User: The target is human Mucin-6 (MUC6): GHCSLEGGSFVTTFDARPYRFHGTCTYILLQSPQLPEDGALMAVYDKSGVSHSETSLVAVVYLSRQDKIVISQDEVVTNNGEAKWLPYKTRNITVFRQTSTHLQMATSFGLELVVQLRPIFQAYVTVGPQFRGQTRGLCGNFNGDTTDDFTTSMGIAEGTASLFVDSWRAGNCPAALERETDPCS

The starting minibinder is: GSEELFERAKELIDRAIEAARRGDFEEAKRLLDEAFKLIEEAARRGLDEELIEALRYAAKLVREGIEAGNPKLIRLAKYLLMIVWWEVDRR

Computed backbone of the complex, before any changes:
């Protein structure tokens, strides 16, 4: 299965459903019981231009009980807040420079992440067949059916990307980050 | 309660990040000082130690970014704060 995060906040799900959204939050890309130690993949979006409606990917995060690996658009890789020289390896994860413009996170559990650093920060998520029907988040549910890829965190299939994306905000960011655009400013 | 203090401290840190991004370092420092007072009050009221450590870490990163003139540290604090809040909420 392939999920992509490309410029202008465009996403294509594991079931090949494309959509675009505008947001300045952290979102859950992928949760699955196939990821060890309560693992999750997350995407961070922030304002990217002069328009308030322009947002883009600024970091991708792999989170588990032991690791908090951040790959940022500033070409900095950290784990648990510490900057790492590449190649960087844990028990199940290796992060390395694939090319002069691309980084790769390879894992033993069927998740692969490729991050394009230049000219535009983009990400490409690949999961093995064991993930079929067992994913949640912005990359969809990987069940071969595009009509329910906009399933919210509450299990409701939505017809619009905005409600779907909003439901997958991580942590406390939804209220605080949305209020940064409060009309009084 | 102590949950209110946590949310207020977090909001002050977020505002300090925004002020620092604008270059308003006097305002950012003032907001961080206020956040630190709320963090210590929350600690006295028995707020969970992991939440207290998360708030202190985020505030420290912003302060260090301001002192070093390093915007990467300020952006990192923003990203790490969101991740830390996610870890807290997963429990």
């Amino acid at each position: 299965g392939h999920c992509s995060l490309e410029g202008g906040s465009f996403v294509t799900t594991f079931d090949a459903r494309p959509y675009r959204f505008h947001g300045t939050c952290t979102y859950i890309l992928l949760q699955s019981p196939q990821l060890p130690e309560d693992g999750a993949l997350m995407a961070v979006y922030d304002k990217s231009g002069v328009s308030h409606s322009e947002t883009s990917l600024v970091a991708v995060v792999y989170l588990s009980r032991q690791d908090k690996i951040v790959i940022s658009q500033d070409e900095v890789v950290t784990n648990n807040g510490e900057a790492k020289w590449l190649p960087y390896k844990t028990r199940n994860i290796t992060v390395f420079r694939q090319t002069s413009t691309h980084l790769q996170m390879a894992t033993s559990f069927g998740l692969e992440l490729v991050v394009q650093l230049r000219p535009i920060f983009q990400a490409y998520v690949t999961v093995g067949p064991q993930f079929r029907g067992q994913t949640r988040g912005l990359c969809g549910n990987f069940n071969g059916d595009t009509t329910d890829d906009f399933t919210t965190s509450m299990g409701i299939a939505e017809g619009t990307a905005s409600l779907f994306v909003d439901s997958w905000r991580a942590g406390n960011c939804p209220a605080a980050l949305e209020r940064e655009t409060d009309p009084c400013s | 309660g102590s949950e209110e203090l946590f949310e207020r401290a977090k909001e002050l840190i977020d505002r300090a990040i925004e002020a620092a991004r604008r270059g308003d370092f006097e305002e950012a420092k003032r907001l961080l000082d206020e956040a630190f007072k709320l963090i210590e009050e929350a600690a006295r009221r028995g707020l969970d130690e992991e939440l207290i450590e998360a708030l202190r870490y985020a505030a420290k990163l912003v302060r260090e970014g301001i002192e070093a003139g390093n915007p990467k540290l300020i952006r990192l604090a923003k990203y790490l704060l969101m991740i830390v809040w996610w870890e807290v909420d997963r429990r």

Reply: All structures and binding outcomes here are computed by a predictive model rather than measured.

User: The first step changes the binder's K to T at position 10, Y to T at 79 and R to V at 90. What happens?

Reply: It ranks as poorly as the start, which remains the baseline. Side chains shrink in helix 1 (position 10) and helix 4 (79 and 90), but neither design docks convincingly, leaving no contacts to compare.

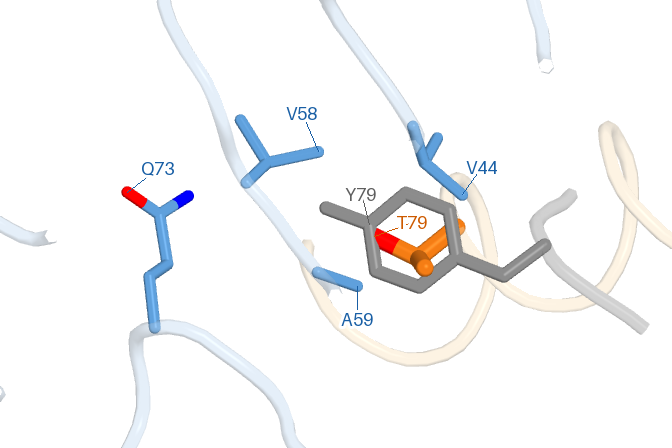
Y (gray) to T (orange) at binder position 79, with target V44, V58, A59 and Q73 in blue. The close-ups each come from a single predicted structure, whose polar contacts are dashed; a bond that most other predictions lack is treated as absent in the text.

User: What about Y to W at position 79 with I to V at 83?

Reply: The prediction stays equally poor. Helix 4 gets a larger aromatic ring and a shorter branched side chain, yet the binder's placement remains uncertain.

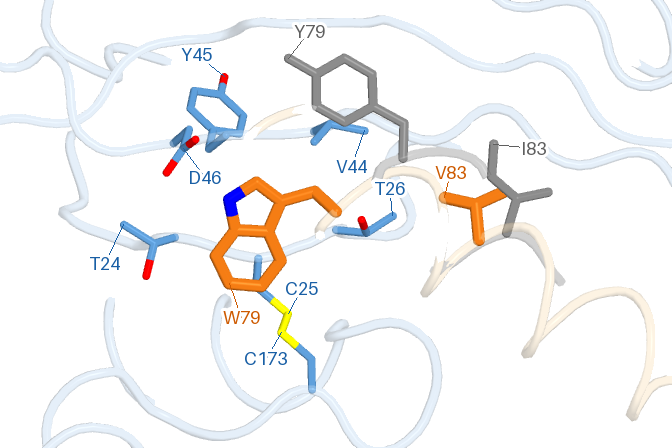
Y to W at 79 and I to V at 83, with target residues including T24, T26, V44 and C173.

User: And A to V at position 77?

Reply: It ranks level with the start. Extra nonpolar bulk at this helix 4 position yields no reliable interface.

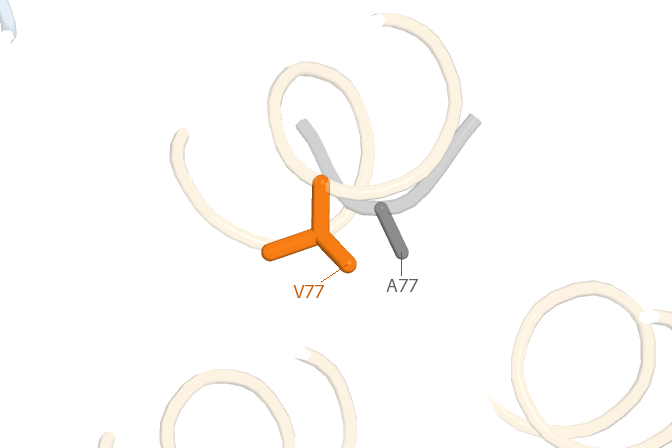
A to V at 77, with no target residue near enough to draw.

User: W to F at position 86?

Reply: The predicted effect is neutral. A smaller ring near the end of helix 4 leaves the docking unresolved, so the start is still the baseline.

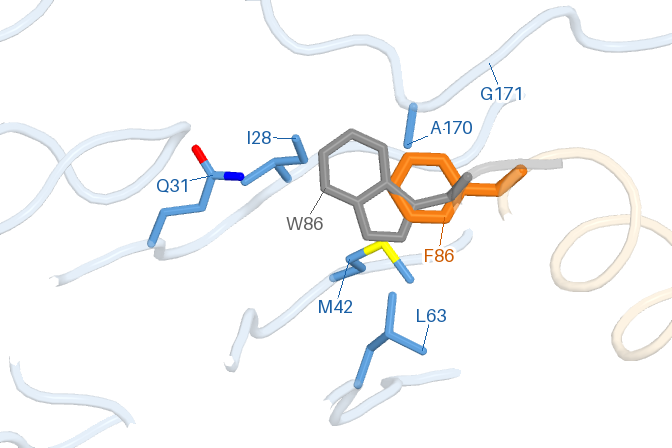
W to F at 86, with target residues including I28, M42, L63 and A170.

User: How about G to A at position 65 with Y to W at 79?

Reply: This comes out ahead in the prediction and becomes the baseline. A defined interface appears, with the broad ring of binder W79 against target T24, C25, V44, C173 and P174. Binder A65 makes no consistent target contact, though alanine may steady helix 3. W79 does not help in its earlier pairing with V83, so neither change earns sole credit.

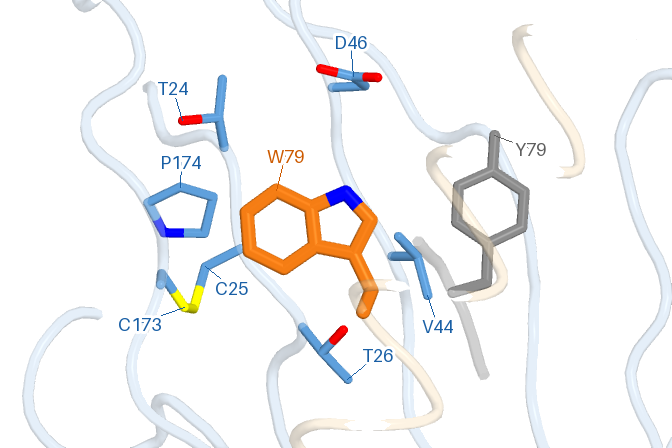
Y to W at 79, with target residues including T24, C25, V44, C173 and P174.

User: What follows from A to G at position 65, L to V at 76, I to V at 83 and W to F at 86?

Reply: The modelled interface improves greatly, and all four changes carry forward. The binder shifts on the target. Its L76 lay against target V44, A59 and V70, whereas V76 meets V70 and T78. Position 83 keeps target M42 and trades T26 for L63 and K68. F86 retains target I28, M42 and A170 but loses G171, while position 65 still has no lasting partner.

Elsewhere, binder W79 leaves target C25 and gains V58 and A59, and binder K72 reaches target V76. Binder E64 and M82 lose their packing against target E82 and N172, respectively. Smaller side chains may let helix 4 settle onto the nonpolar strand residues, but their separate effects are unknown.

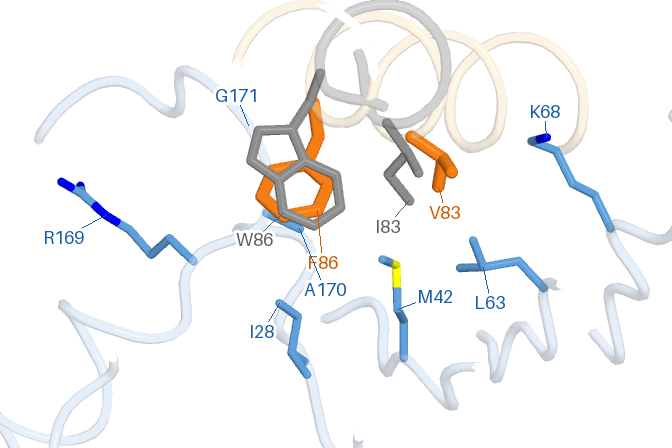
W to F at 86 and I to V at 83, with target residues including I28, M42, L63 and K68.

User: What about L to F at position 80 and F to W at 86?

Reply: It ranks far lower, and the baseline stays. Binder L80 rested on target K68 and V70, and F86 on target I28, M42 and A170; now no dependable placement emerges. Both replacements are bulkier, so crowding is plausible, but this step cannot separate them.

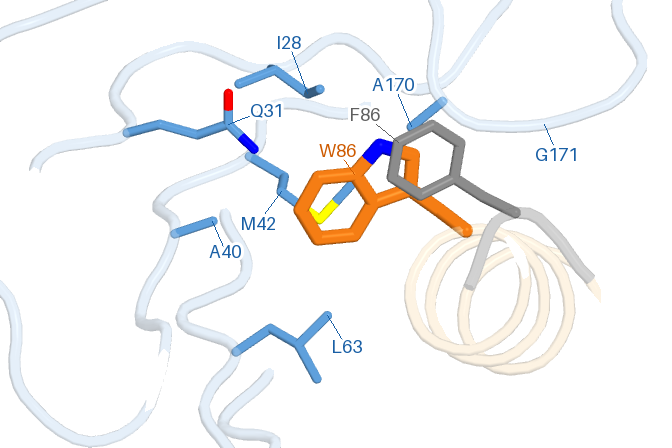
F to W at 86, with target residues including I28, M42, L63 and A170.

User: A to D at position 54?

Reply: The predicted effect is strongly negative, so A54 stays. It has no consistent target contact, so lost contacts cannot explain why the docking becomes uncertain. A charged aspartate may disturb helix 3 or its packing within the binder.

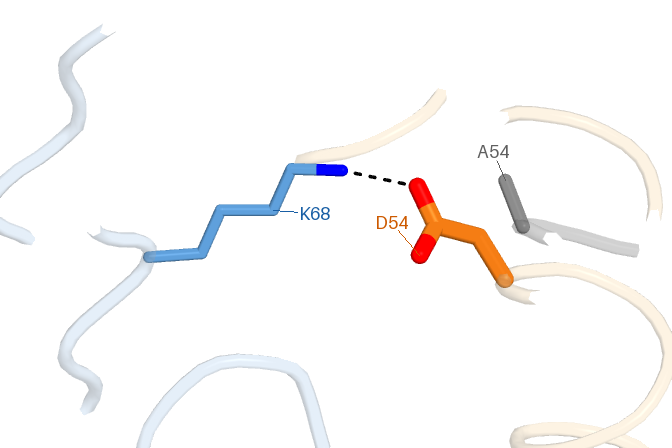
A to D at 54, with target K68 and the old binder overlaid on the new pose.

User: G to A at position 65 with K to R at 78?

Reply: This ranks slightly higher and becomes the baseline. Neither position engages the target steadily before or after, so the contacts leave this small gain unexplained.

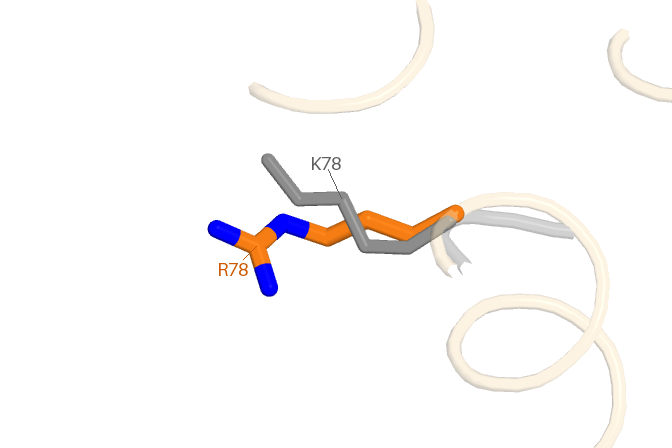
K to R at 78, with no target residue within drawing range.

User: How do L to T at position 61, L to F at 73 and M to L at 82 fare?

Reply: They come out far behind in the prediction and are dropped. The old side chains only grazed the target: L61 at N80 and G81, L73 at V76, T78, G81 and A83, and M82 at T26, A170 and C173. Even so, the binder loses its clear placement. Altered packing between helices 3 and 4 is a possible cause, with no single change isolated.

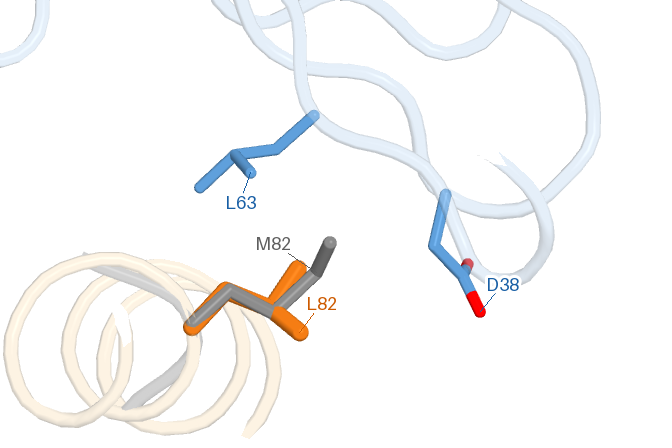
M to L at 82, with target D38 and L63 and the old binder overlaid on the new pose.

User: And Y to G at position 57, E to I at 64 and W to T at 79?

Reply: The modelled interface deteriorates sharply, and the baseline holds. Binder Y57 lay against target K68 and N80, hydrogen bonding to the latter, while W79 covered target V44, V58, A59, V70 and S72. Replacing binder E64 removes a negative charge near target E82, but losing both rings probably outweighs any relief, and no convincing complex remains.

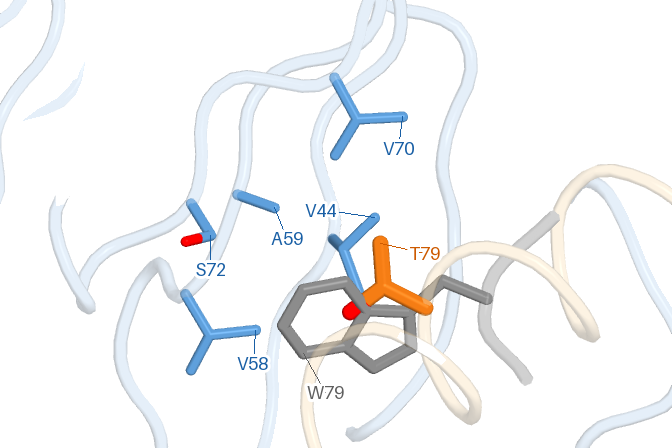
W to T at 79, with target V44, V58, A59, V70 and S72.

User: What about A to G at position 65, K to R at 72, R to K at 78 and F to W at 86?

Reply: The predicted effect is slightly positive, making this the baseline. Binder R72 keeps lysine's contacts with target D74 and V76 and adds a hydrogen bond to the D74 backbone, which may contribute. W86 meets target I28, M42 and A170 just as F86 did, and positions 65 and 78 still lack steady partners. Tolerance of W86 here suggests that F80 is the likelier problem in their earlier pairing.

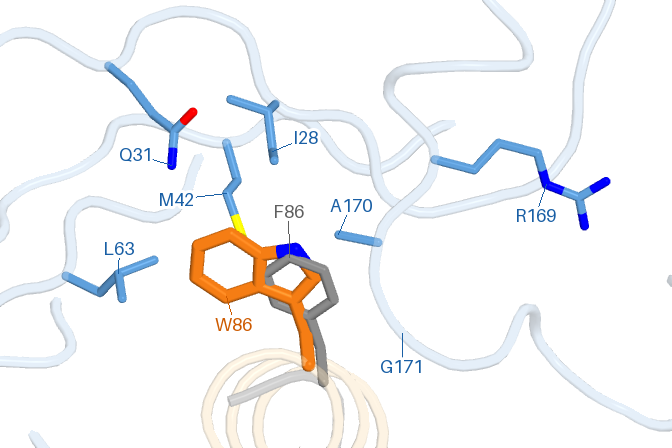
F to W at 86, with target residues including I28, M42 and A170.

User: G to A at position 65, A to V at 77 and K to A at 78?

Reply: It ranks about the same, so the baseline is unchanged. None of these positions holds a target contact consistently. Elsewhere, binder M82, V84 and W86 gain target P174, K68 and L63, respectively, while W79 loses target V70 and S72; these shifts may cancel.

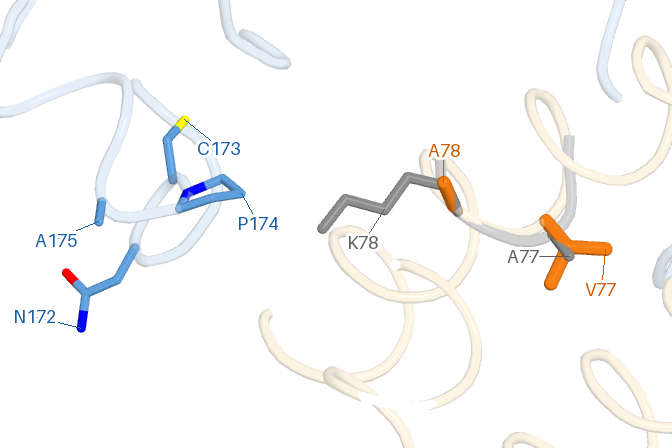
K to A at 78 and A to V at 77, with target N172, C173, P174 and A175.

User: L to S at position 80?

Reply: That falls far behind in the prediction, so L80 stays. Leucine covered target K68 and V70, whereas the serine variant finds no reliable fit. A small polar group probably cannot replace its packing against valine and the hydrocarbon stem of lysine.

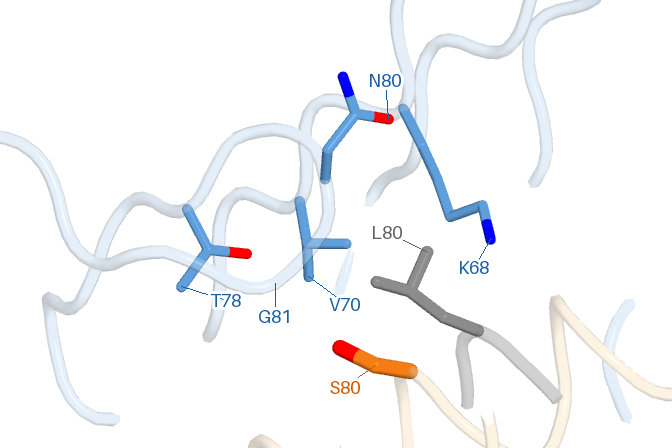
L to S at 80, with target K68, V70, T78, N80 and G81.

User: Which design is best overall, and what does this target want?

Reply: The twelfth step's design leads, ranking far above the start. It carries K to R at position 72, L to V at 76, Y to W at 79 and I to V at 83: GSEELFERAKELIDRAIEAARRGDFEEAKRLLDEAFKLIEEAARRGLDEELIEALRYAAKLVREGIEAGNPRLIRVAKWLLMVVWWEVDRR

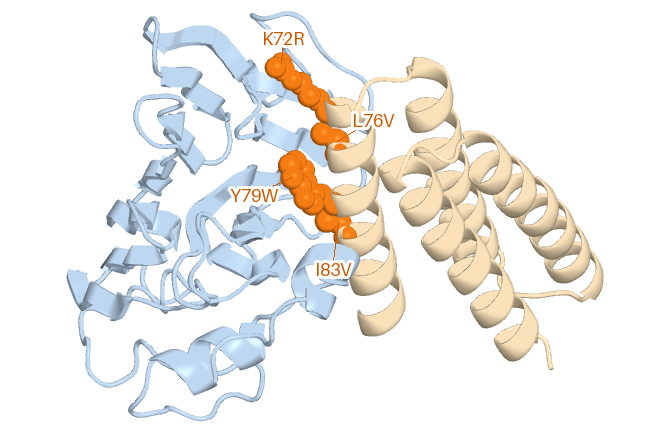
The final complex, with the target pale blue, the binder pale orange and side chains differing from the start as orange spheres.

The predictions favor a nonpolar face on helix 4 laid across the target's strands. It has a large aromatic at 79 over target V44, V58, A59 and V70, and leucine at 80 against target K68 and V70. Compact valines sit at 76, on target V70 and T78, and at 83, on target L63 and K68. Either W or F at 86 suits target I28, M42 and A170. Of these, only L80 is supported by a single change.

Polar contacts border this face. Binder Y57 and R72 hydrogen bond to target N80 and D74, respectively, while binder R75 and E87 form salt bridges with target D74 and K68.

The predictions argue against serine at 80 and aspartate at 54, and less certainly against phenylalanine at 80, removing the rings at 57 and 79 together, or altering 61, 73 and 82 at once.